# Editing a nanobody against a clostridial DUF3006 protein

The surface that this nanobody covered on its target, a DUF3006 domain-containing protein from Clostridia, had two parts. A helical stretch displayed methionine, leucine and phenylalanine side chains among arginines, while the neighbouring strands and loops offered acidic groups and exposed backbone.

Target sequence: MPIIDRFEGDIAIWEGGSAPRTQLPMAAREGDVLALDEDGQYYIDLEATQARRQEMASRLHSLFQRTAKN

Starting nanobody: QVKLEESGGGLVQAGGSLRLSCAASGRTSSIFFVGWFRQTPGKERELVAAIFWEDGTTHYADSVKGRFTISRDNAKSTVYLQMNSLKPEDTAVYYCAALSLVTGRLYWGPGTQVTVSS

All structures here were predicted, and every change in binding was estimated from them by a computational model rather than measured. Residues are numbered sequentially along each chain, without an antibody numbering scheme.

At the start, the binder's CDR1 phenylalanines, CDR2 and several framework residues lay against the helical surface, while CDR3 made backbone hydrogen bonds to target Arg52 and Arg59. Each trial was built on the best design so far, called the baseline, and compared with it.

## Trial 1: Ser29Gly

Ser29Gly in CDR1 left computed binding about level. Removing the hydroxyl cost a hydrogen bond to target Glu30, and binder Phe52 also lost contact with target Ala57. Neither interaction appeared essential, but the starting design remained the baseline.

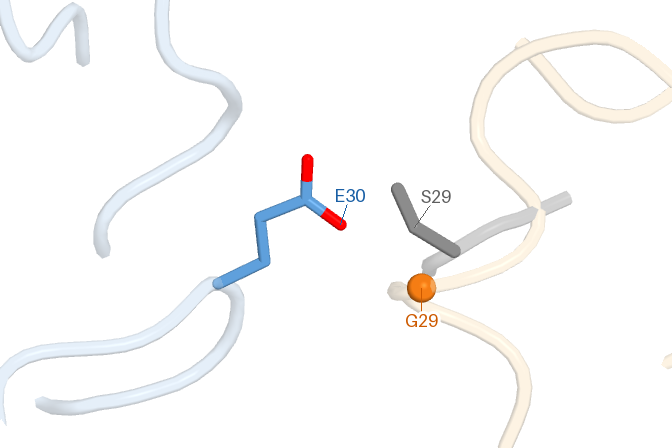
Ser29Gly near target Glu30, with the old side chain gray, the new one orange and target residues blue. Throughout, dashed lines are the polar contacts of just the one model drawn; some don't hold up in repeat predictions, and the text doesn't count them.

## Trial 2: Ser30Gly and Phe52Tyr

Pairing Ser30Gly in CDR1 with Phe52Tyr in CDR2 made no clear difference to the prediction, and neither was kept. Binder position 30 only grazed target Glu30 with either residue. The tyrosine preserved an aromatic ring against target Leu60 but gave up the contact with Ala57.

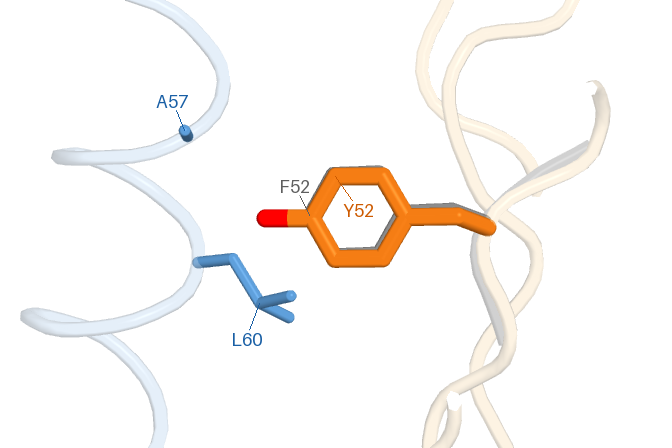
Phe52Tyr with target Ala57 and Leu60.

## Trial 3: Ser29Gly and Phe52Arg

Ser29Gly combined with Phe52Arg came out ahead in the prediction, and both entered the baseline. The hydrogen bond to target Glu30 disappeared again, and the arginine only brushed target Ala57 and Leu60, where the ring had rested. Binder Phe33 gained target Leu63, while binder Ala50 lost target Leu60.

Since Ser29Gly alone had been neutral, the gain pointed to Phe52Arg, at least alongside that glycine. Removing the ring may have let neighbouring side chains settle better.

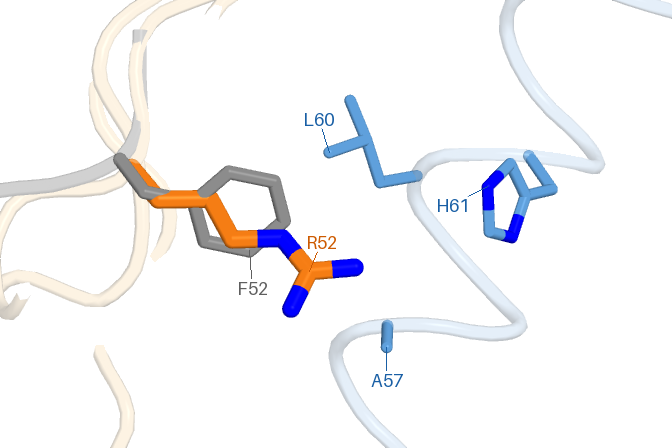
Phe52Arg with target Ala57, Leu60 and His61.

## Trial 4: Arg27Glu

The CDR1 charge reversal Arg27Glu was predicted to leave stability essentially unchanged and was not adopted. Arginine had formed a salt bridge with target Asp5 while lying near the positive Arg6. Glutamate paired with Arg6 and lay near the negative Asp5, so attraction and repulsion plausibly just traded places. Binder Glu44 also gained a salt bridge to target Arg66.

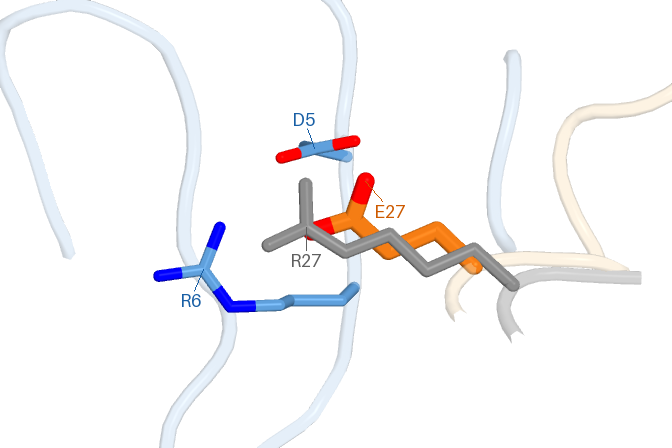
Arg27Glu beside target Asp5 and Arg6.

## Trial 5: Phe33Met

Computed binding went down with Phe33Met in CDR1, so phenylalanine stayed. Its ring had spanned target Leu60 and Leu63, whereas methionine reached only Leu60. A broad, rigid side chain seemed to cover these leucines better than a thin, flexible one.

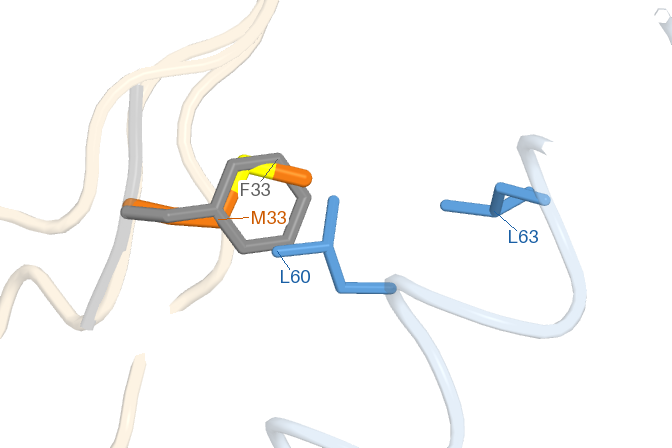
Phe33Met with target Leu60 and Leu63.

## Trial 6: Leu99Trp

Leu99Trp in CDR3 was predicted to destabilize the complex greatly and was discarded. Leucine had rested on target Met56, and tryptophan extended to Leu60 and Leu63 as well. However, binder Phe32 lost target Ala57 and binder Phe33 lost Leu63, although binder Ala50 regained Leu60. The large indole probably won its contacts by displacing well-placed neighbours.

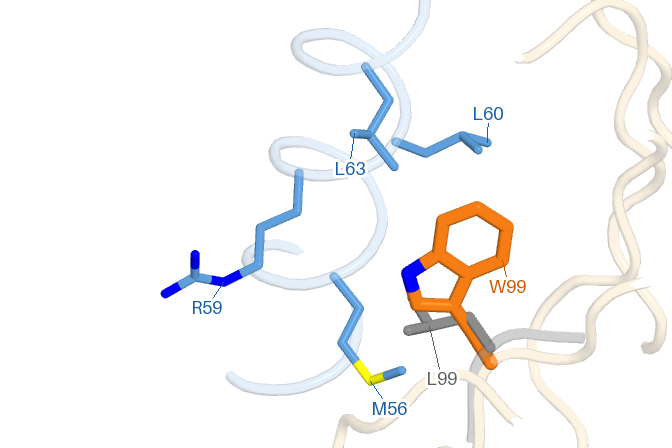
Leu99Trp with target Met56, Arg59, Leu60 and Leu63.

## Trial 7: Arg52Leu

With Arg52Leu in the binder's CDR2, computed binding held steady, and arginine was retained. Neither side chain made more than glancing contact with target Leu60. The tolerance for leucine suggested that the earlier gain here owed more to losing the aromatic ring than to adding a positive charge.

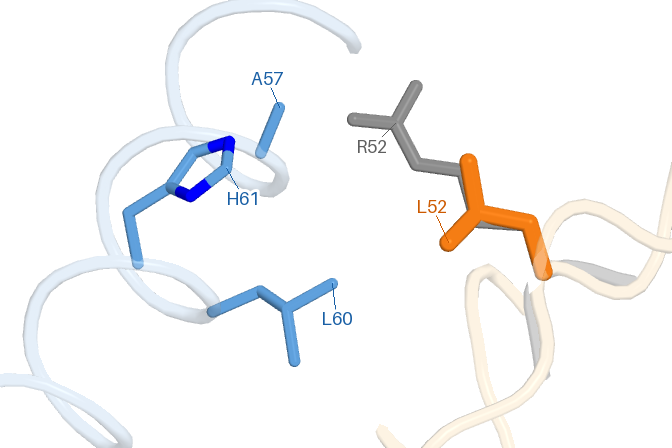
Binder Arg52Leu with target Ala57, Leu60 and His61.

## Trial 8: Ala50Leu and Leu101Phe

Ala50Leu in CDR2 and Leu101Phe in CDR3 together fell far behind in the prediction and were dropped. In the baseline, binder Ala50 touched target Phe64, while binder Leu101 nestled against target Gly31, Arg52 and Arg53. The edited nanobody could not be placed reliably, so its contacts were unknown. Crowding was plausible, but could not be assigned to either edit.

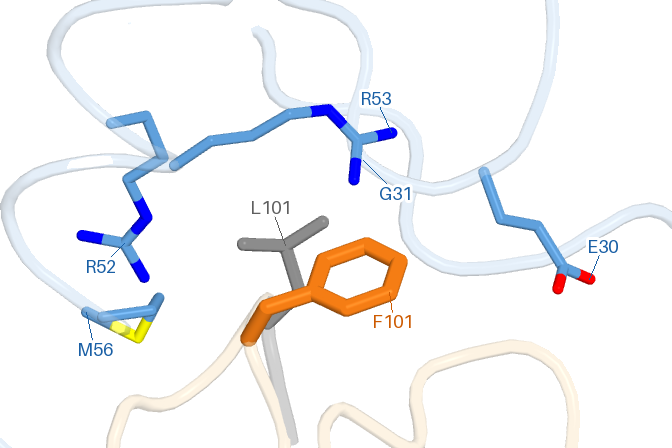
Leu101Phe with target Glu30, Gly31, Arg52, Arg53 and Met56.

## Trial 9: Phe32Leu

Phe32Leu in CDR1 sent computed binding sharply down and was rejected. Phenylalanine had lain across target Arg53, Met56 and Ala57, and with leucine no dependable arrangement of the complex emerged. Hydrophobicity alone was apparently insufficient here, and the ring's reach or flat face probably mattered.

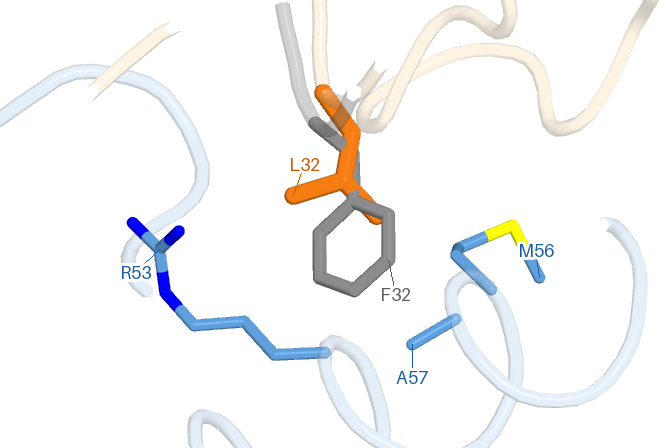
Phe32Leu with target Arg53, Met56 and Ala57.

## Trial 10: Gly104Asn

Gly104Asn in CDR3 roughly tied with the baseline in the prediction and was not carried forward. Asparagine preserved the backbone hydrogen bond to target Arg59 and added contact with Met56. Losses elsewhere may have offset this, as binder Phe32 and Glu54 disengaged from target Arg53, and binder Phe33 from target Leu63.

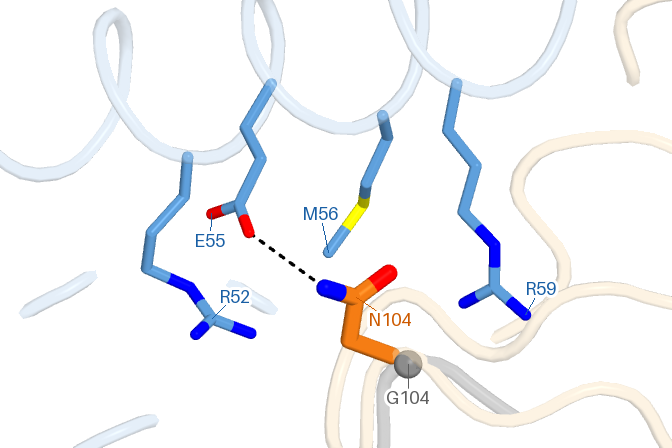
Gly104Asn with target Arg52, Glu55, Met56 and Arg59.

## Trial 11: Leu99Gln and Leu106Gln

The CDR3 edits Leu99Gln and Leu106Gln were predicted to be strongly destabilizing together, so both leucines stayed. Binder Leu99 had covered target Met56, while binder Leu106 only skimmed target Leu63. The variant yielded no trustworthy pose. Polar amides may have suited this greasy surface poorly, though the pair did not reveal which edit mattered.

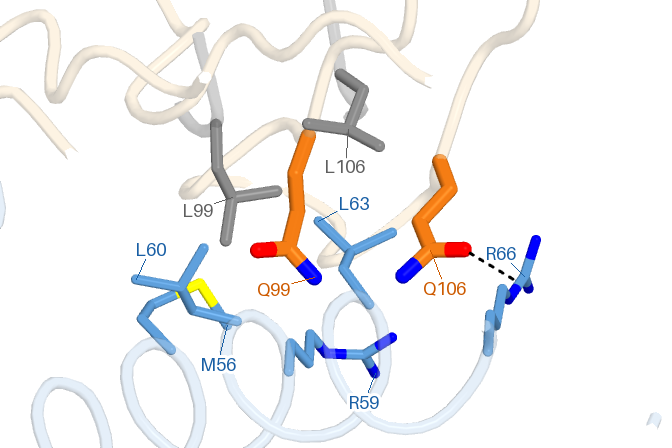
Leu99Gln and Leu106Gln with target Met56, Arg59, Leu60, Leu63 and Arg66.

## Trial 12: Phe32Tyr and Leu106Phe

The design carrying Phe32Tyr and Leu106Phe came out behind in the prediction and was set aside. Tyrosine held on to target Met56 and Ala57 but lost Arg53. The new binder Phe106 reached target Leu63, while binder Phe33 lost it. Either the added hydroxyl or competition for that leucine could have been responsible.

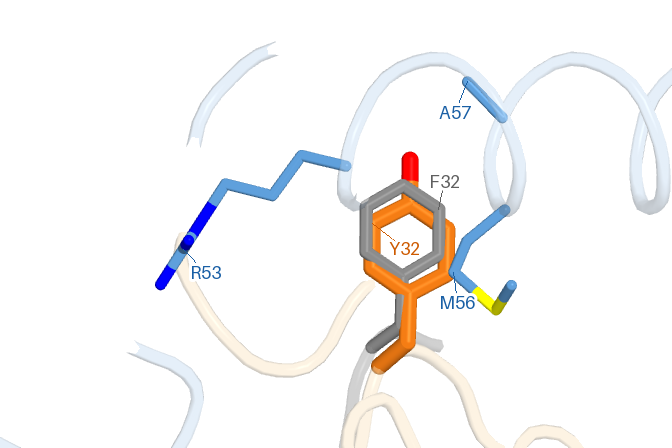
Phe32Tyr with target Arg53, Met56 and Ala57.

## Trial 13: Arg27Glu and His59Lys

Computed binding hardly moved when Arg27Glu was joined by His59Lys in CDR2, and the baseline stood. Glutamate again switched the salt bridge from target Asp5 to Arg6. Lysine maintained the histidine's contact with target Phe64 and added a hydrogen bond to target His61, with no evident net benefit.

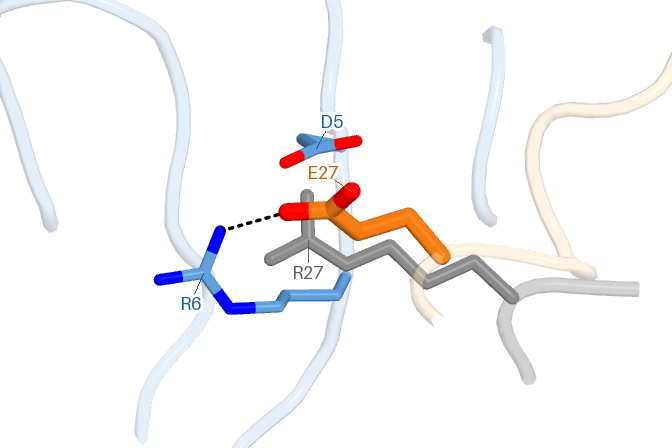
Arg27Glu with target Asp5 and Arg6.

## Trial 14: Thr28Ile

Thr28Ile in CDR1 was predicted to stabilize the complex and joined the baseline. Neither residue touched the target consistently, so direct contacts did not explain the gain.

Nearby, however, binder Ser30 formed hydrogen bonds to the backbone of target Ile4 and to Asp5, including a backbone-to-backbone link. Binder Arg27 lost its salt bridge to Asp5, and binder Leu101 its contact with target Arg53. Isoleucine may have favored a loop shape that paired CDR1 with the target strand.

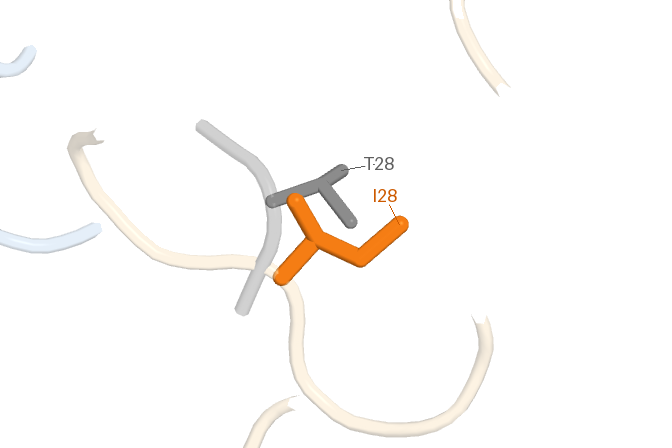
Thr28Ile, with the old binder laid onto the new pose and no target residue close enough to draw.

## Trial 15: Ala50Trp

Ala50Trp in CDR2 finished far behind in the prediction and was not kept. The alanine's methyl group had met target Phe64, whereas the tryptophan variant could not be positioned with confidence. This suggested that the site had little spare room, consistent with the earlier pair containing Ala50Leu.

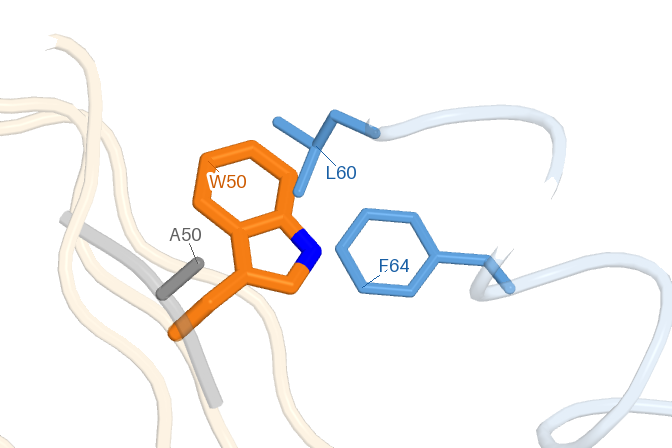
Ala50Trp with target Leu60 and Phe64.

## Trial 16: Gly104Tyr

Computed binding dropped steeply with Gly104Tyr, and glycine remained. Tyrosine kept the backbone bond to target Arg59, lay against target Arg52, Glu55 and Met56, and hydrogen-bonded to Glu55. Salt bridges also appeared elsewhere.

Yet binder Ser30 lost hydrogen bonds to target Asp5 and Gly31, and binder Leu101 no longer packed against target Arg52. Accommodating the ring may have disturbed interactions worth more than those it added.

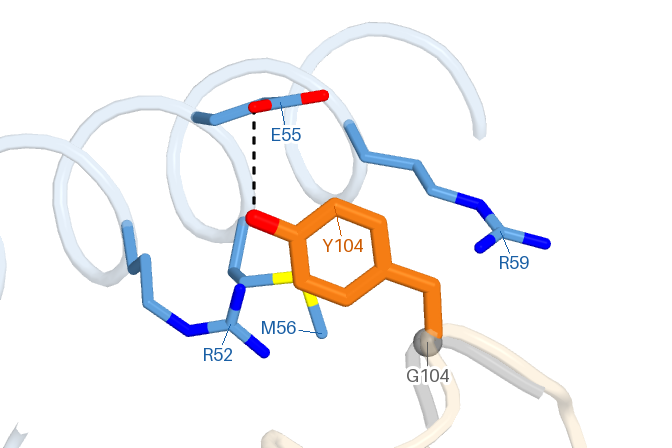
Gly104Tyr with target Arg52, Glu55, Met56 and Arg59.

## Trial 17: Gly29Asn and Leu106Tyr

Together, Gly29Asn in CDR1 and Leu106Tyr in CDR3 were predicted to destabilize the complex severely, leaving the baseline unchanged. Both positions had been marginal to the interface. Now asparagine hydrogen-bonded to target Glu30 and tyrosine leaned on target Leu63, but binder Ser30 lost the bonds to target Ile4 and Asp5 that had arrived with Thr28Ile. Broken strand pairing was a plausible cause, though neither edit was tested alone.

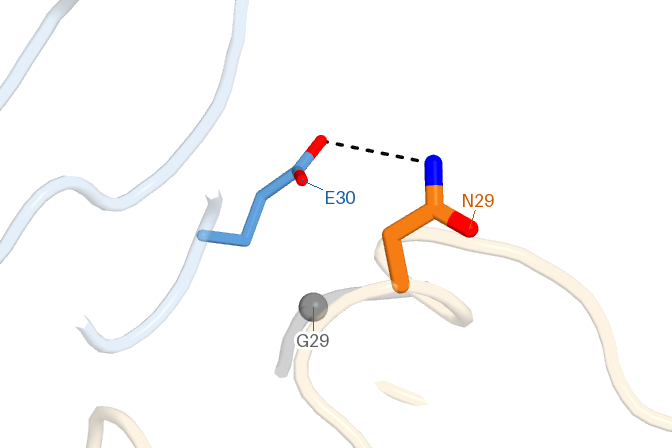
Gly29Asn near target Glu30, with the old binder laid onto the new pose.

## Trial 18: Ser30Tyr

With Ser30Tyr in CDR1, computed binding went up, and the edit was kept. The serine side chain's hydrogen bonds to the backbone of target Ile4, Asp5 and Gly31 were lost, but the binder's own backbone stayed bonded to Asp5. The ring lay against target Asp5, Glu30 and Gly31, and binder Leu101 regained target Arg53. Broader packing with intact strand pairing apparently outweighed the lost bonds.

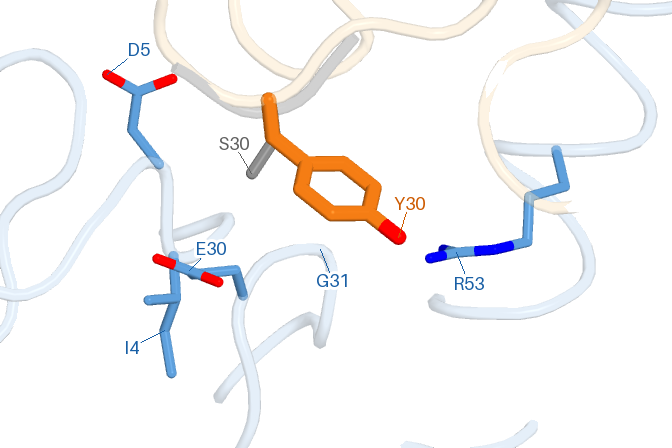
Ser30Tyr with target Ile4, Asp5, Glu30, Gly31 and Arg53.

## The final design: Thr28Ile, Ser29Gly, Ser30Tyr and Phe52Arg

The best design carried these four edits. It came out far ahead of the starting nanobody in the prediction, with a confidently modelled interface.

Final sequence: QVKLEESGGGLVQAGGSLRLSCAASGRIGYIFFVGWFRQTPGKERELVAAIRWEDGTTHYADSVKGRFTISRDNAKSTVYLQMNSLKPEDTAVYYCAALSLVTGRLYWGPGTQVTVSS

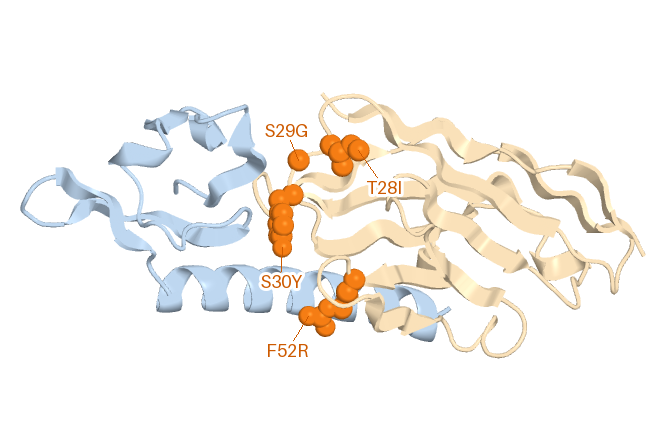
The final complex, with the target pale blue, the binder pale orange and side chains that differ from the start as orange spheres.

## What this target wants from a binder

Along the helical surface, the predictions favored closely fitted hydrophobic side chains: binder Phe32 across target Arg53, Met56 and Ala57, binder Phe33 on target Leu60 and Leu63, binder Leu99 on target Met56, and the small binder Ala50 beside target Phe64. The backbone of binder Leu101, Val102 and Gly104 supplied hydrogen bonds to target Arg52 and Arg59.

At the strand, they favored a CDR1 with Ile28, Gly29 and an aromatic Tyr30 whose backbone paired with target Asp5. Binder position 52 did best with a nonaromatic residue, either arginine or leucine, and position 27 accepted either charge.

The predictions argued against large rings at binder positions 50, 99 and 104, and against nonaromatic replacements for Phe32 or Phe33. Edits at binder positions 101 and 106 fell behind only in pairs, leaving their individual preferences unresolved. Extra contacts generally did not raise computed binding when they came at the expense of the phenylalanine packing or the strand pairing.